The target was the probable chemoreceptor glutamine deamidase CheD from Clostridiaceae.

Target sequence: MHAKNEVRVGIADYSIVFAPGSVITMGLGSCVGIAFYDRIKKVAGLVHIMLPDSTQFKNITNPMKYADLAVPALLDKMMKLGCSKRNIVVKIAGGASMFNFTDKKIVSDIGKRNIEATKNIINLLGLTLISEDVGGDKGRTMIVEAENGTVKIRVVGAGIKEI

Starting nanobody, numbered sequentially along the chain: QVQLQESGGGLVQPGGSLRLSCAASGSISDYNVVGWYRQAPGKQREQVATIFEGDRLIYADSVKGRFTISRDNAKNTVYLQMNSLKPEDTAVYYCNARSARPGVEVENSWGQGTQVTVSS

Computed backbone of the complex, before any changes:
Amino acid sequence: MHAKNEVRVGIADYSIVFAPGSVITMGLGSCVGIAFYDRIKKVAGLVHIMLPDSTQFKNITNPMKYADLAVPALLDKMMKLGCSKRNIVVKIAGGASMFNFTDKKIVSDIGKRNIEATKNIINLLGLTLISEDVGGDKGRTMIVEAENGTVKIRVVGAGIKEI
Amino acid sequence: QVQLQESGGGLVQPGGSLRLSCAASGSISDYNVVGWYRQAPGKQREQVATIFEGDRLIYADSVKGRFTISRDNAKNTVYLQMNSLKPEDTAVYYCNARSARPGVEVENSWGQGTQVTVSS
């Protein structure tokens, strides 16, 4: 039985692992976990974003916090490791409405805005989104296996599912 | 913190061309994400074209093949060449510069905008 080399990714952070390693991020409430997988190189990248759009903020001290900056940055980092855009597939999870806020303006559903911004930047970069487990009202843990690109989602109060 | 000034807007017929320039008041080398956005009346500001660090470019689907973004760091200028203009390209165009590098703390900078009107 082989010991797993599991790398933890915190909020507004990223990691890239090679097979047979894995990456995990916990605490996906309104945040979105974005998993890149190069099927040929067997390289997995995972980033945990918090906010949809860096252009809305005066100062940007951590680009991995924002979907519009983190997605291009993760792509660049994986390509510098020898990955190819044509071989990368993307899976996402999170974007829940974790609090009972009834305000219907910009502050009311940051999770939905994170999902939309994430999908938009993935599309503009010509990346392929092949799976998602987004929205709802429950927190998630996202686990990516570099050996085969499997993504497992643990939902608070429920079991584990593969996406 | 750099200040950005757009120029090159104006009135043009459908099918025409314009070249927008965005001059920075200082070095833009620490601003490794630069781009153009536009806002039509009653609509939200939308991304038109962005240069990310390195040579990675993105374009909105509506402008692919017609618009070209470029930057000249020696002149501290960002350009947008707009060809085959259509009435739906009518908007105020804004230049943006920001940093995507950890530890580089610069302000997200916007220009004042330049009007582009494509009139049939």

All structures and effects on binding described here were computed, and none was measured by experiment.

## Step 1: Ser99 and Glu105

Valine in place of Ser99 and tryptophan in place of Glu105, both in the binder's CDR3, were predicted to compromise affinity severely. In the starting design, which served as the first reference, Ser99 grazed target Ile60 and Glu105 rested against target Thr61. The variant could not be placed reliably on the target, so its contacts were unknown, and neither replacement could be singled out.

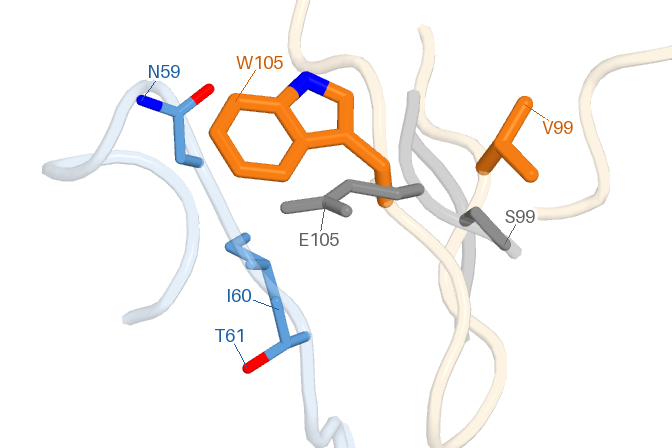
Tryptophan in place of Glu105 and valine in place of Ser99 near target Asn59, Ile60 and Thr61, with old side chains gray, new ones orange and target residues blue. Throughout, dashed lines are the polar contacts of just the one model drawn; a bond that most other predictions lack is treated as absent in the text.

## Step 2: Pro102 and Glu107

The sequence containing tyrosine in place of both Pro102 and Glu107 in CDR3 was predicted to bind far more loosely. Pro102 had lain against target Pro63, while Glu107 only brushed target Lys58. No dependable binding orientation emerged. The loop may have been unable to accommodate the large aromatic rings.

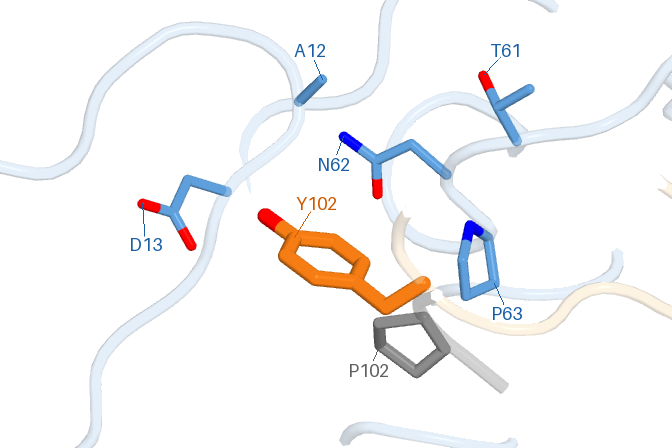
Tyrosine in place of Pro102, with target Ala12, Asp13, Thr61, Asn62 and Pro63.

## Step 3: Ile58 and Arg98

The computed effect on affinity of valine in place of Ile58 (CDR2) and glutamine in place of Arg98 (CDR3) was strongly detrimental. Ile58 had packed against target Leu124 and Leu125, and Arg98 had contacted target Ile60 and formed a salt bridge with target Asp68. The new complex was too uncertain to interpret, but a shorter hydrophobic side chain and a lost positive charge were both plausible costs.

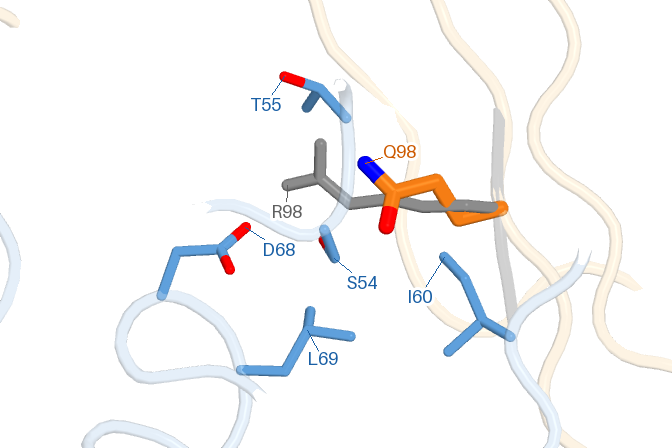
Glutamine in place of Arg98, superimposed on the reference pose, with target Ser54, Thr55, Ile60, Asp68 and Leu69.

## Step 4: Glu107

Tryptophan in place of Glu107 in CDR3 was predicted to compromise affinity greatly. The glutamate had made only glancing contact with target Lys58, and the variant had no reliable placement. So slight a contact did not explain the loss, although an acidic side chain may suit the lysine's surroundings better than a bulky ring.

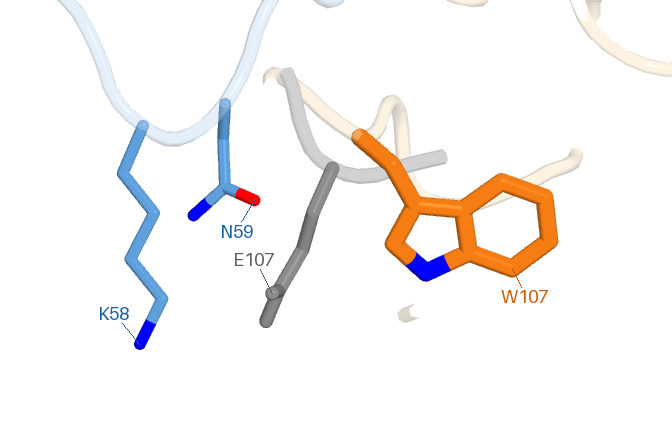
Tryptophan in place of Glu107, beside target Lys58 and Asn59.

## Step 5: Ile58 and Gly103

With leucine in place of Ile58 in CDR2 and arginine in place of Gly103 in CDR3, the nanobody was expected to bind much more loosely. Leucine kept the packing against target Leu124 and Leu125, whereas arginine lost the glycine's light contact with target Thr61. Binder Trp110 gained a hydrogen bond to the backbone of target Thr55, and binder Arg56 left target Leu75. These modest shifts offered no clear cause, though the loop may have needed glycine's conformational freedom.

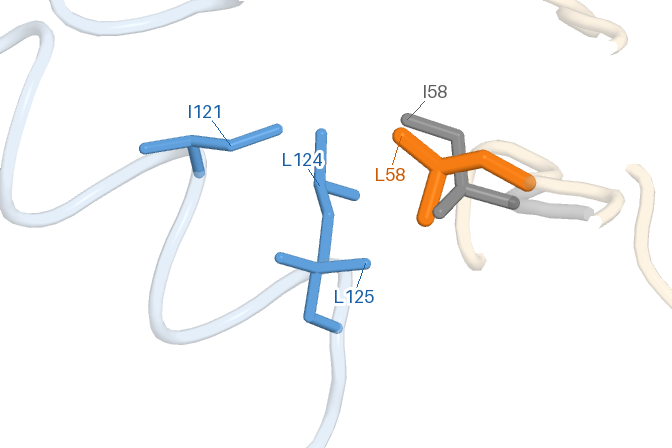
Leucine in place of Ile58, with target Ile121, Leu124 and Leu125.

## Step 6: Glu105

For leucine in place of Glu105 in CDR3, essentially no effect on affinity was expected. Packing against target Thr61 dwindled to a marginal touch, suggesting that neither this contact nor the negative charge contributed much. The starting design remained the reference.

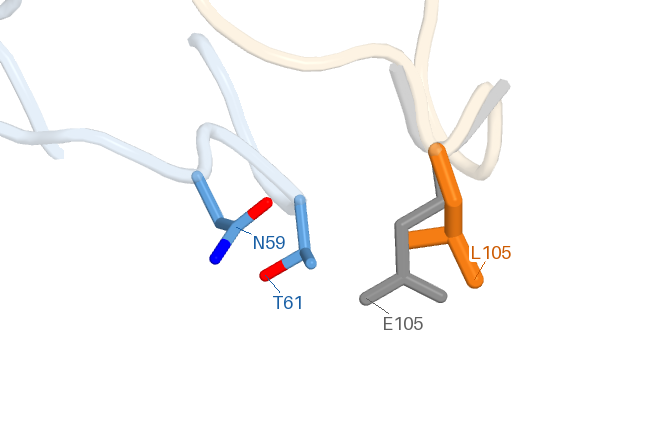
Leucine in place of Glu105, near target Asn59 and Thr61.

## Step 7: Val104 and Asn108

Glutamate in place of Val104 and serine in place of Asn108, both in CDR3, sharply reduced predicted affinity. Val104 had merely skimmed target Ile60, but Asn108 had hydrogen-bonded to the backbone of target Ser54, Thr55 and Phe57, and had met target Lys58 through both packing and a main-chain hydrogen bond. No trustworthy complex was obtained. Serine was probably too short to reproduce the amide's network, although the new charge could also have contributed.

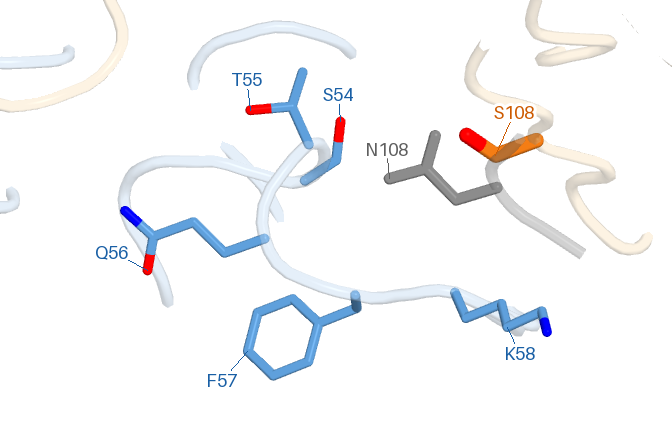
Serine in place of Asn108, beside the target segment from Ser54 to Lys58.

## Step 8: Arg56

The sequence containing isoleucine in place of Arg56 in CDR2 was predicted to bind far more tightly and became the reference. Arginine had packed against target Leu75 and Leu125 and formed a salt bridge with target Asp76. Isoleucine packed against Asp76 instead, while binder Phe52 gained contact with target Leu69 and Ala73. A compact hydrophobic residue may have let CDR2 settle closer to this helix, outweighing both the lost salt bridge and the approach of binder Asp55 to the similarly charged Asp76.

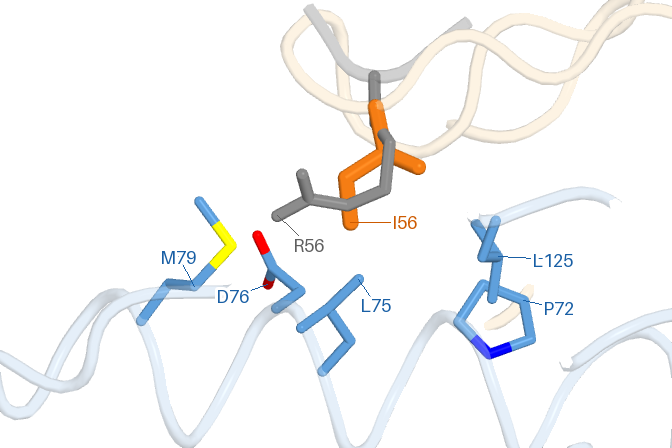
Isoleucine in place of Arg56, with target Pro72, Leu75, Asp76, Met79 and Leu125.

## Step 9: Tyr59 and Ser99

The modelled effect on affinity of arginine in place of Tyr59 (CDR2) and valine in place of Ser99 (CDR3) was highly detrimental. Both positions stayed peripheral: arginine brushed target Leu125 as well as Leu124, and valine still grazed target Ile60 but no longer Leu69. Binder Phe52 and Ile58 lost their packing against target Ala73 and Ile121, respectively, and binder Asp55 drew away from target Asp76, suggesting that CDR2 had loosened. Valine at 99 had again accompanied a large loss, but had not been tested alone.

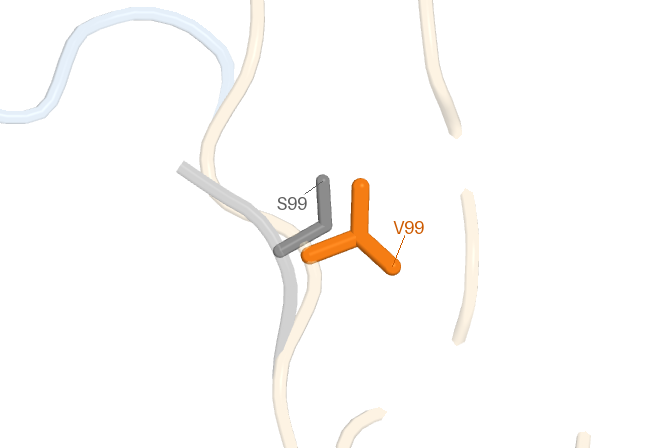
Valine in place of Ser99, with the old binder superimposed on the new pose and no target residue close enough to draw.

## Step 10: Ser99 and Arg101

Proline in place of Ser99 and lysine in place of Arg101, both in CDR3, boosted predicted affinity and were carried forward together. Serine had lightly touched target Ile60 and Leu69, whereas proline made no consistent contact, and position 101 exchanged a faint contact with target Pro63 for one with Thr61. Binder Asp55 moved away from target Asp76, but binder Phe52 lost target Leu69 and Ala73. The contacts did not clearly explain the gain; proline may have stiffened the loop in a useful shape.

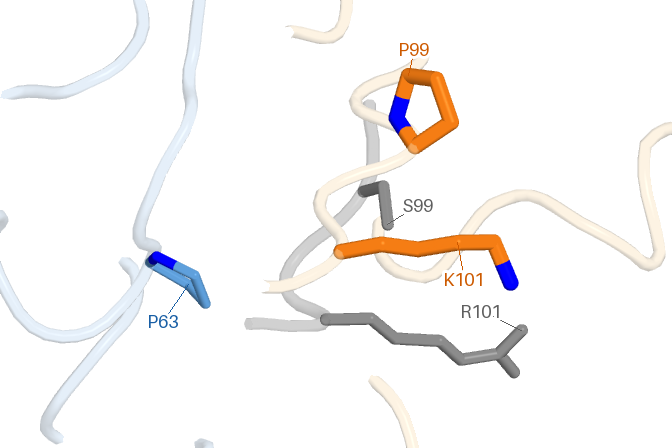
Proline in place of Ser99 and lysine in place of Arg101, with target Pro63.

## Step 11: Glu53 and Asn108

The sequence containing arginine in place of both Glu53 (CDR2) and Asn108 (CDR3) was modelled as binding far more loosely, and in a different orientation. Glu53 had sat near the like charge of target Asp76. Arg53 instead hydrogen-bonded to target Ser54, Phe57 and Lys58 and packed against Ile60, roughly where binder Asn108 had been, while Arg108 moved to target Leu124. The asparagine thus appeared to help fix the binder's orientation.

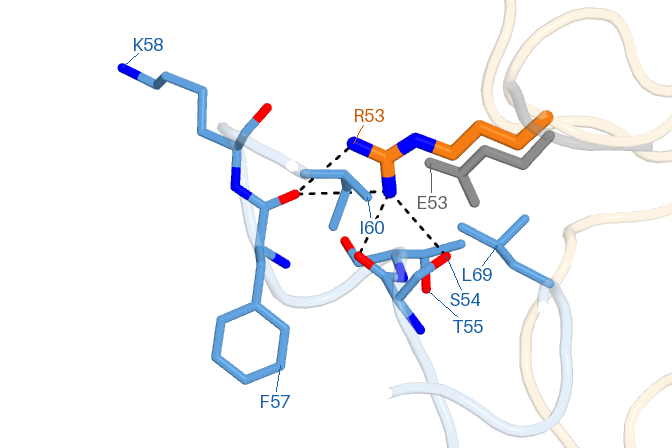
Arginine in place of Glu53 near target Ser54, Phe57, Lys58 and Ile60, with the old binder superimposed on the new pose.

## Step 12: Gly54 and Gly103

Lysine in place of Gly54 (CDR2) and proline in place of Gly103 (CDR3) had a strongly detrimental effect on computed affinity. Gly54 had grazed target Asp76, and Gly103 by now shared a backbone hydrogen bond with target Thr61; neither new residue held a stable contact. Binder Val106 also lost its backbone bond to target Ile60, and binder Glu105 its packing against target Asn59. Proline may have distorted this pairing of main chains. New contacts from binder Phe52 to target Leu69 and Ala73, and from binder Glu107 to target Lys58, did not compensate.

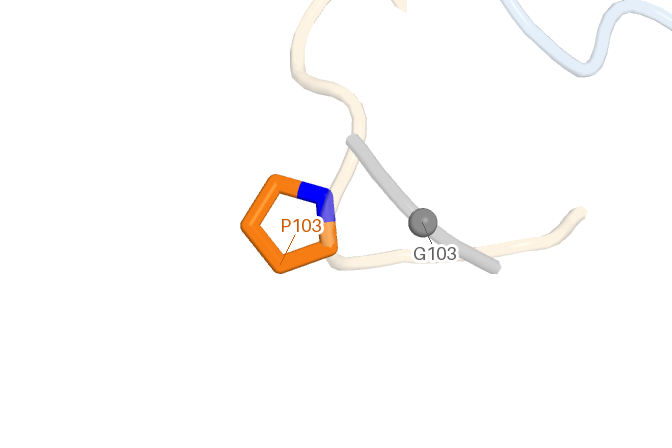
Proline in place of Gly103, with the old binder superimposed on the new pose and no target residue within drawing range.

## Step 13: Arg98

Leucine in place of Arg98 in CDR3 was predicted to compromise affinity severely. It preserved packing against target Ile60 and Leu69, but gave up the salt bridge with Asp68, the hydrogen bond to Ser54 and the contact with Thr55. Elsewhere, binder Arg45 and Asp61 gained hydrogen bonds to target Thr55 and Asn123, respectively, and binder Ile58 reached target Pro72. Because this replacement was made alone, it pointed to a need for arginine's charged, hydrogen-bonding tip.

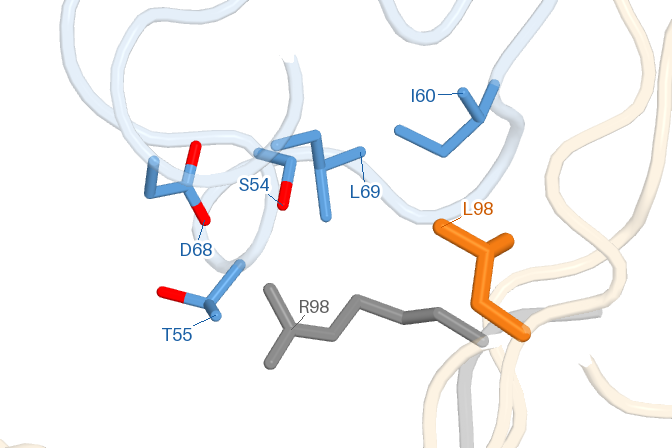
Leucine in place of Arg98, with target Ser54, Thr55, Ile60, Asp68 and Leu69.

## Step 14: Lys101 and Val104

With histidine in place of Lys101 and threonine in place of Val104, both in CDR3, the nanobody was predicted to bind more loosely. Histidine lost the lysine's slight contact with target Thr61, while threonine skimmed target Ile60 and Thr61 as valine had. Binder Glu107 gained packing against target Lys58. These changes left the decline unexplained.

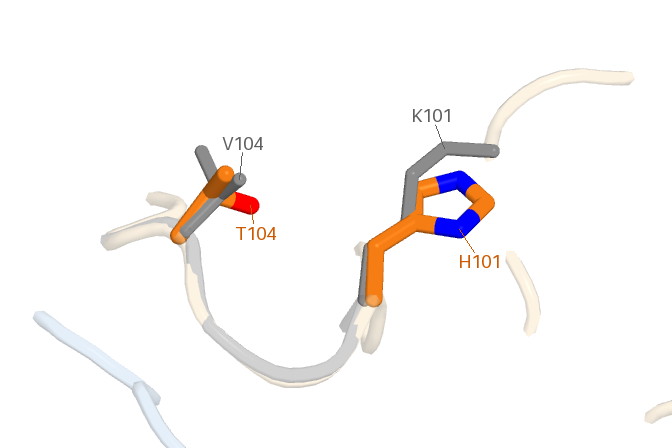
Threonine in place of Val104 and histidine in place of Lys101, with no target residue near enough to show.

## Step 15: Leu57 and Val104

The predicted effect on affinity of alanine in place of Leu57 (CDR2) and proline in place of Val104 (CDR3) was beneficial, and both entered the reference. Position 57 had no persistent target contact before or after, and position 104 still only brushed target Ile60 and Thr61. Nearby, however, binder Pro102 gained packing against target Asn62 and Pro63. The new proline may have shaped the loop favorably, although the alanine's share could not be separated.

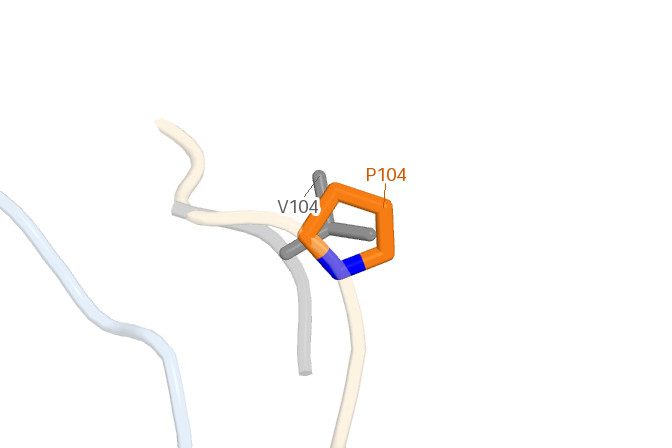
Proline in place of Val104, with no target residue close enough to draw.

## Step 16: Ile58 and Pro102

Lysine in place of Ile58 (CDR2) and tyrosine in place of Pro102 (CDR3) greatly compromised modelled affinity. Ile58 had nestled against target Ile121, Leu124 and Leu125, and Pro102 against target Asn62 and Pro63. The variant's placement was uncertain. Either a charge on that hydrophobic patch or a large ring in the loop could have been responsible.

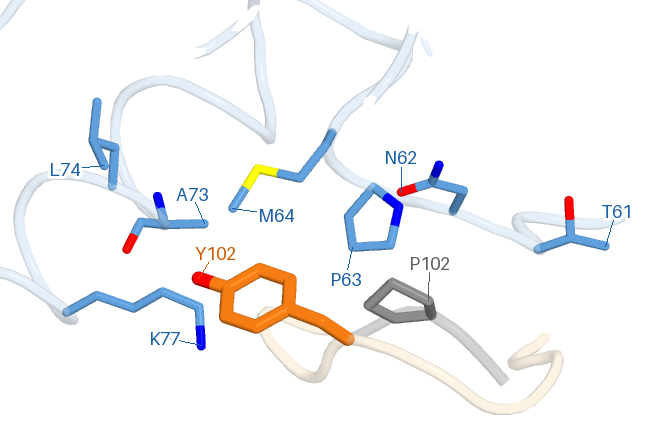
Tyrosine in place of Pro102, with target Thr61 to Met64, Ala73, Leu74 and Lys77.

## Step 17: Phe52 and Pro99

The sequence containing histidine in place of Phe52 (CDR2) and glycine in place of Pro99 (CDR3) was expected to bind far more loosely. Histidine kept the contact with target Pro72. Pro99 had by now come to rest against target Ile60 and Pro63, whereas glycine scarcely reached Ile60. Binder Arg98 lost its packing against target Ile60 and Leu69, and binder Pro102 against target Asn62, although binder Asn32 and Ile58 gained target Pro63 and Pro72, respectively. This pattern suggested a slacker CDR3, without excluding a cost from the more polar histidine.

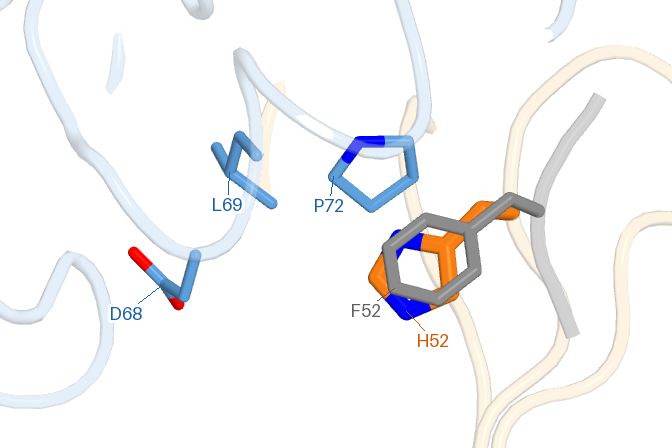
Histidine in place of Phe52, with target Asp68, Leu69 and Pro72.

## Step 18: Pro102 and Gly103

The expected effect on affinity of leucine in place of Pro102 and arginine in place of Gly103, both in CDR3, was strongly detrimental. Leucine lay against target Thr61 instead of Asn62 and Pro63, and arginine lost the glycine's backbone hydrogen bond with Thr61. Binder Ile58, Arg98 and Glu105 also parted from target Ile121, Leu69 and Asn59, respectively. The proline and glycine may together have supported a turn that the new residues could not.

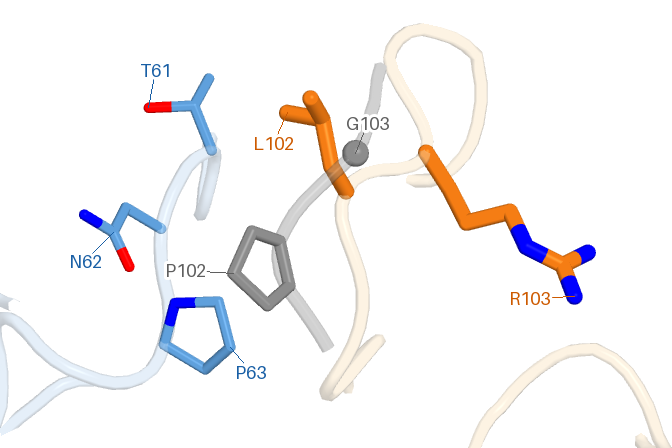
Leucine in place of Pro102 and arginine in place of Gly103, with target Thr61, Asn62 and Pro63.

## The final design and the target's preferences

The best design was the reference established in step 15, which was predicted to bind far more tightly than the starting nanobody. It carried isoleucine in place of Arg56, alanine in place of Leu57, lysine in place of Arg101, and proline in place of both Ser99 and Val104.

Final sequence: QVQLQESGGGLVQPGGSLRLSCAASGSISDYNVVGWYRQAPGKQREQVATIFEGDIAIYADSVKGRFTISRDNAKNTVYLQMNSLKPEDTAVYYCNARPAKPGPEVENSWGQGTQVTVSS

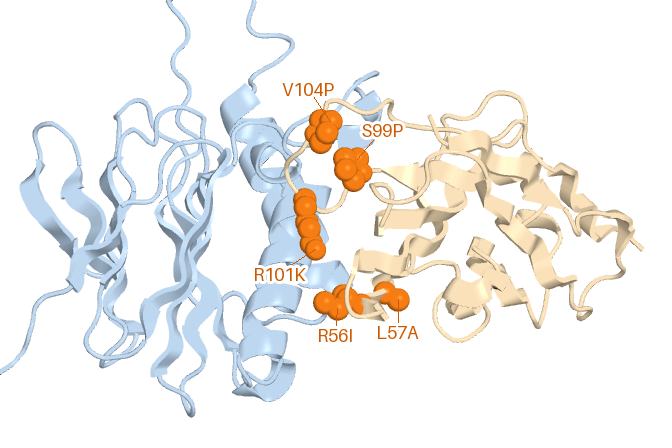
The whole final complex, with the target pale blue, the binder pale orange and the side chains that differ from the start as orange spheres.

Against the target's helices, the predictions favored hydrophobic binder residues: Val33 on Leu69, Phe52 on Pro72, Ile56 on Leu75 and Asp76, and Ile58 on Ile121, Leu124 and Leu125. Isoleucine at 56 gave the only gain traceable to a single replacement. At binder position 98, by contrast, they favored arginine, which paired with target Asp68 and hydrogen-bonded to Ser54.

Along the target's loop and the residues just before it, they favored hydrogen bonds to the backbone, made by a short amide at binder Asn108 and by the main chain of binder Gly103, Val106 and Asn108. Prolines at binder positions 99, 102 and 104 plausibly held CDR3 in shape, while the aromatic framework residues Tyr37 and Trp110 covered target Thr55. Binder position 105 tolerated leucine.

The predictions argued directly against leucine at binder position 98 and tryptophan at 107. Less directly, since the evidence came from paired replacements, they argued against valine or glycine at 99 and against disturbing the binder's Ile58, Pro102, Gly103 or Asn108.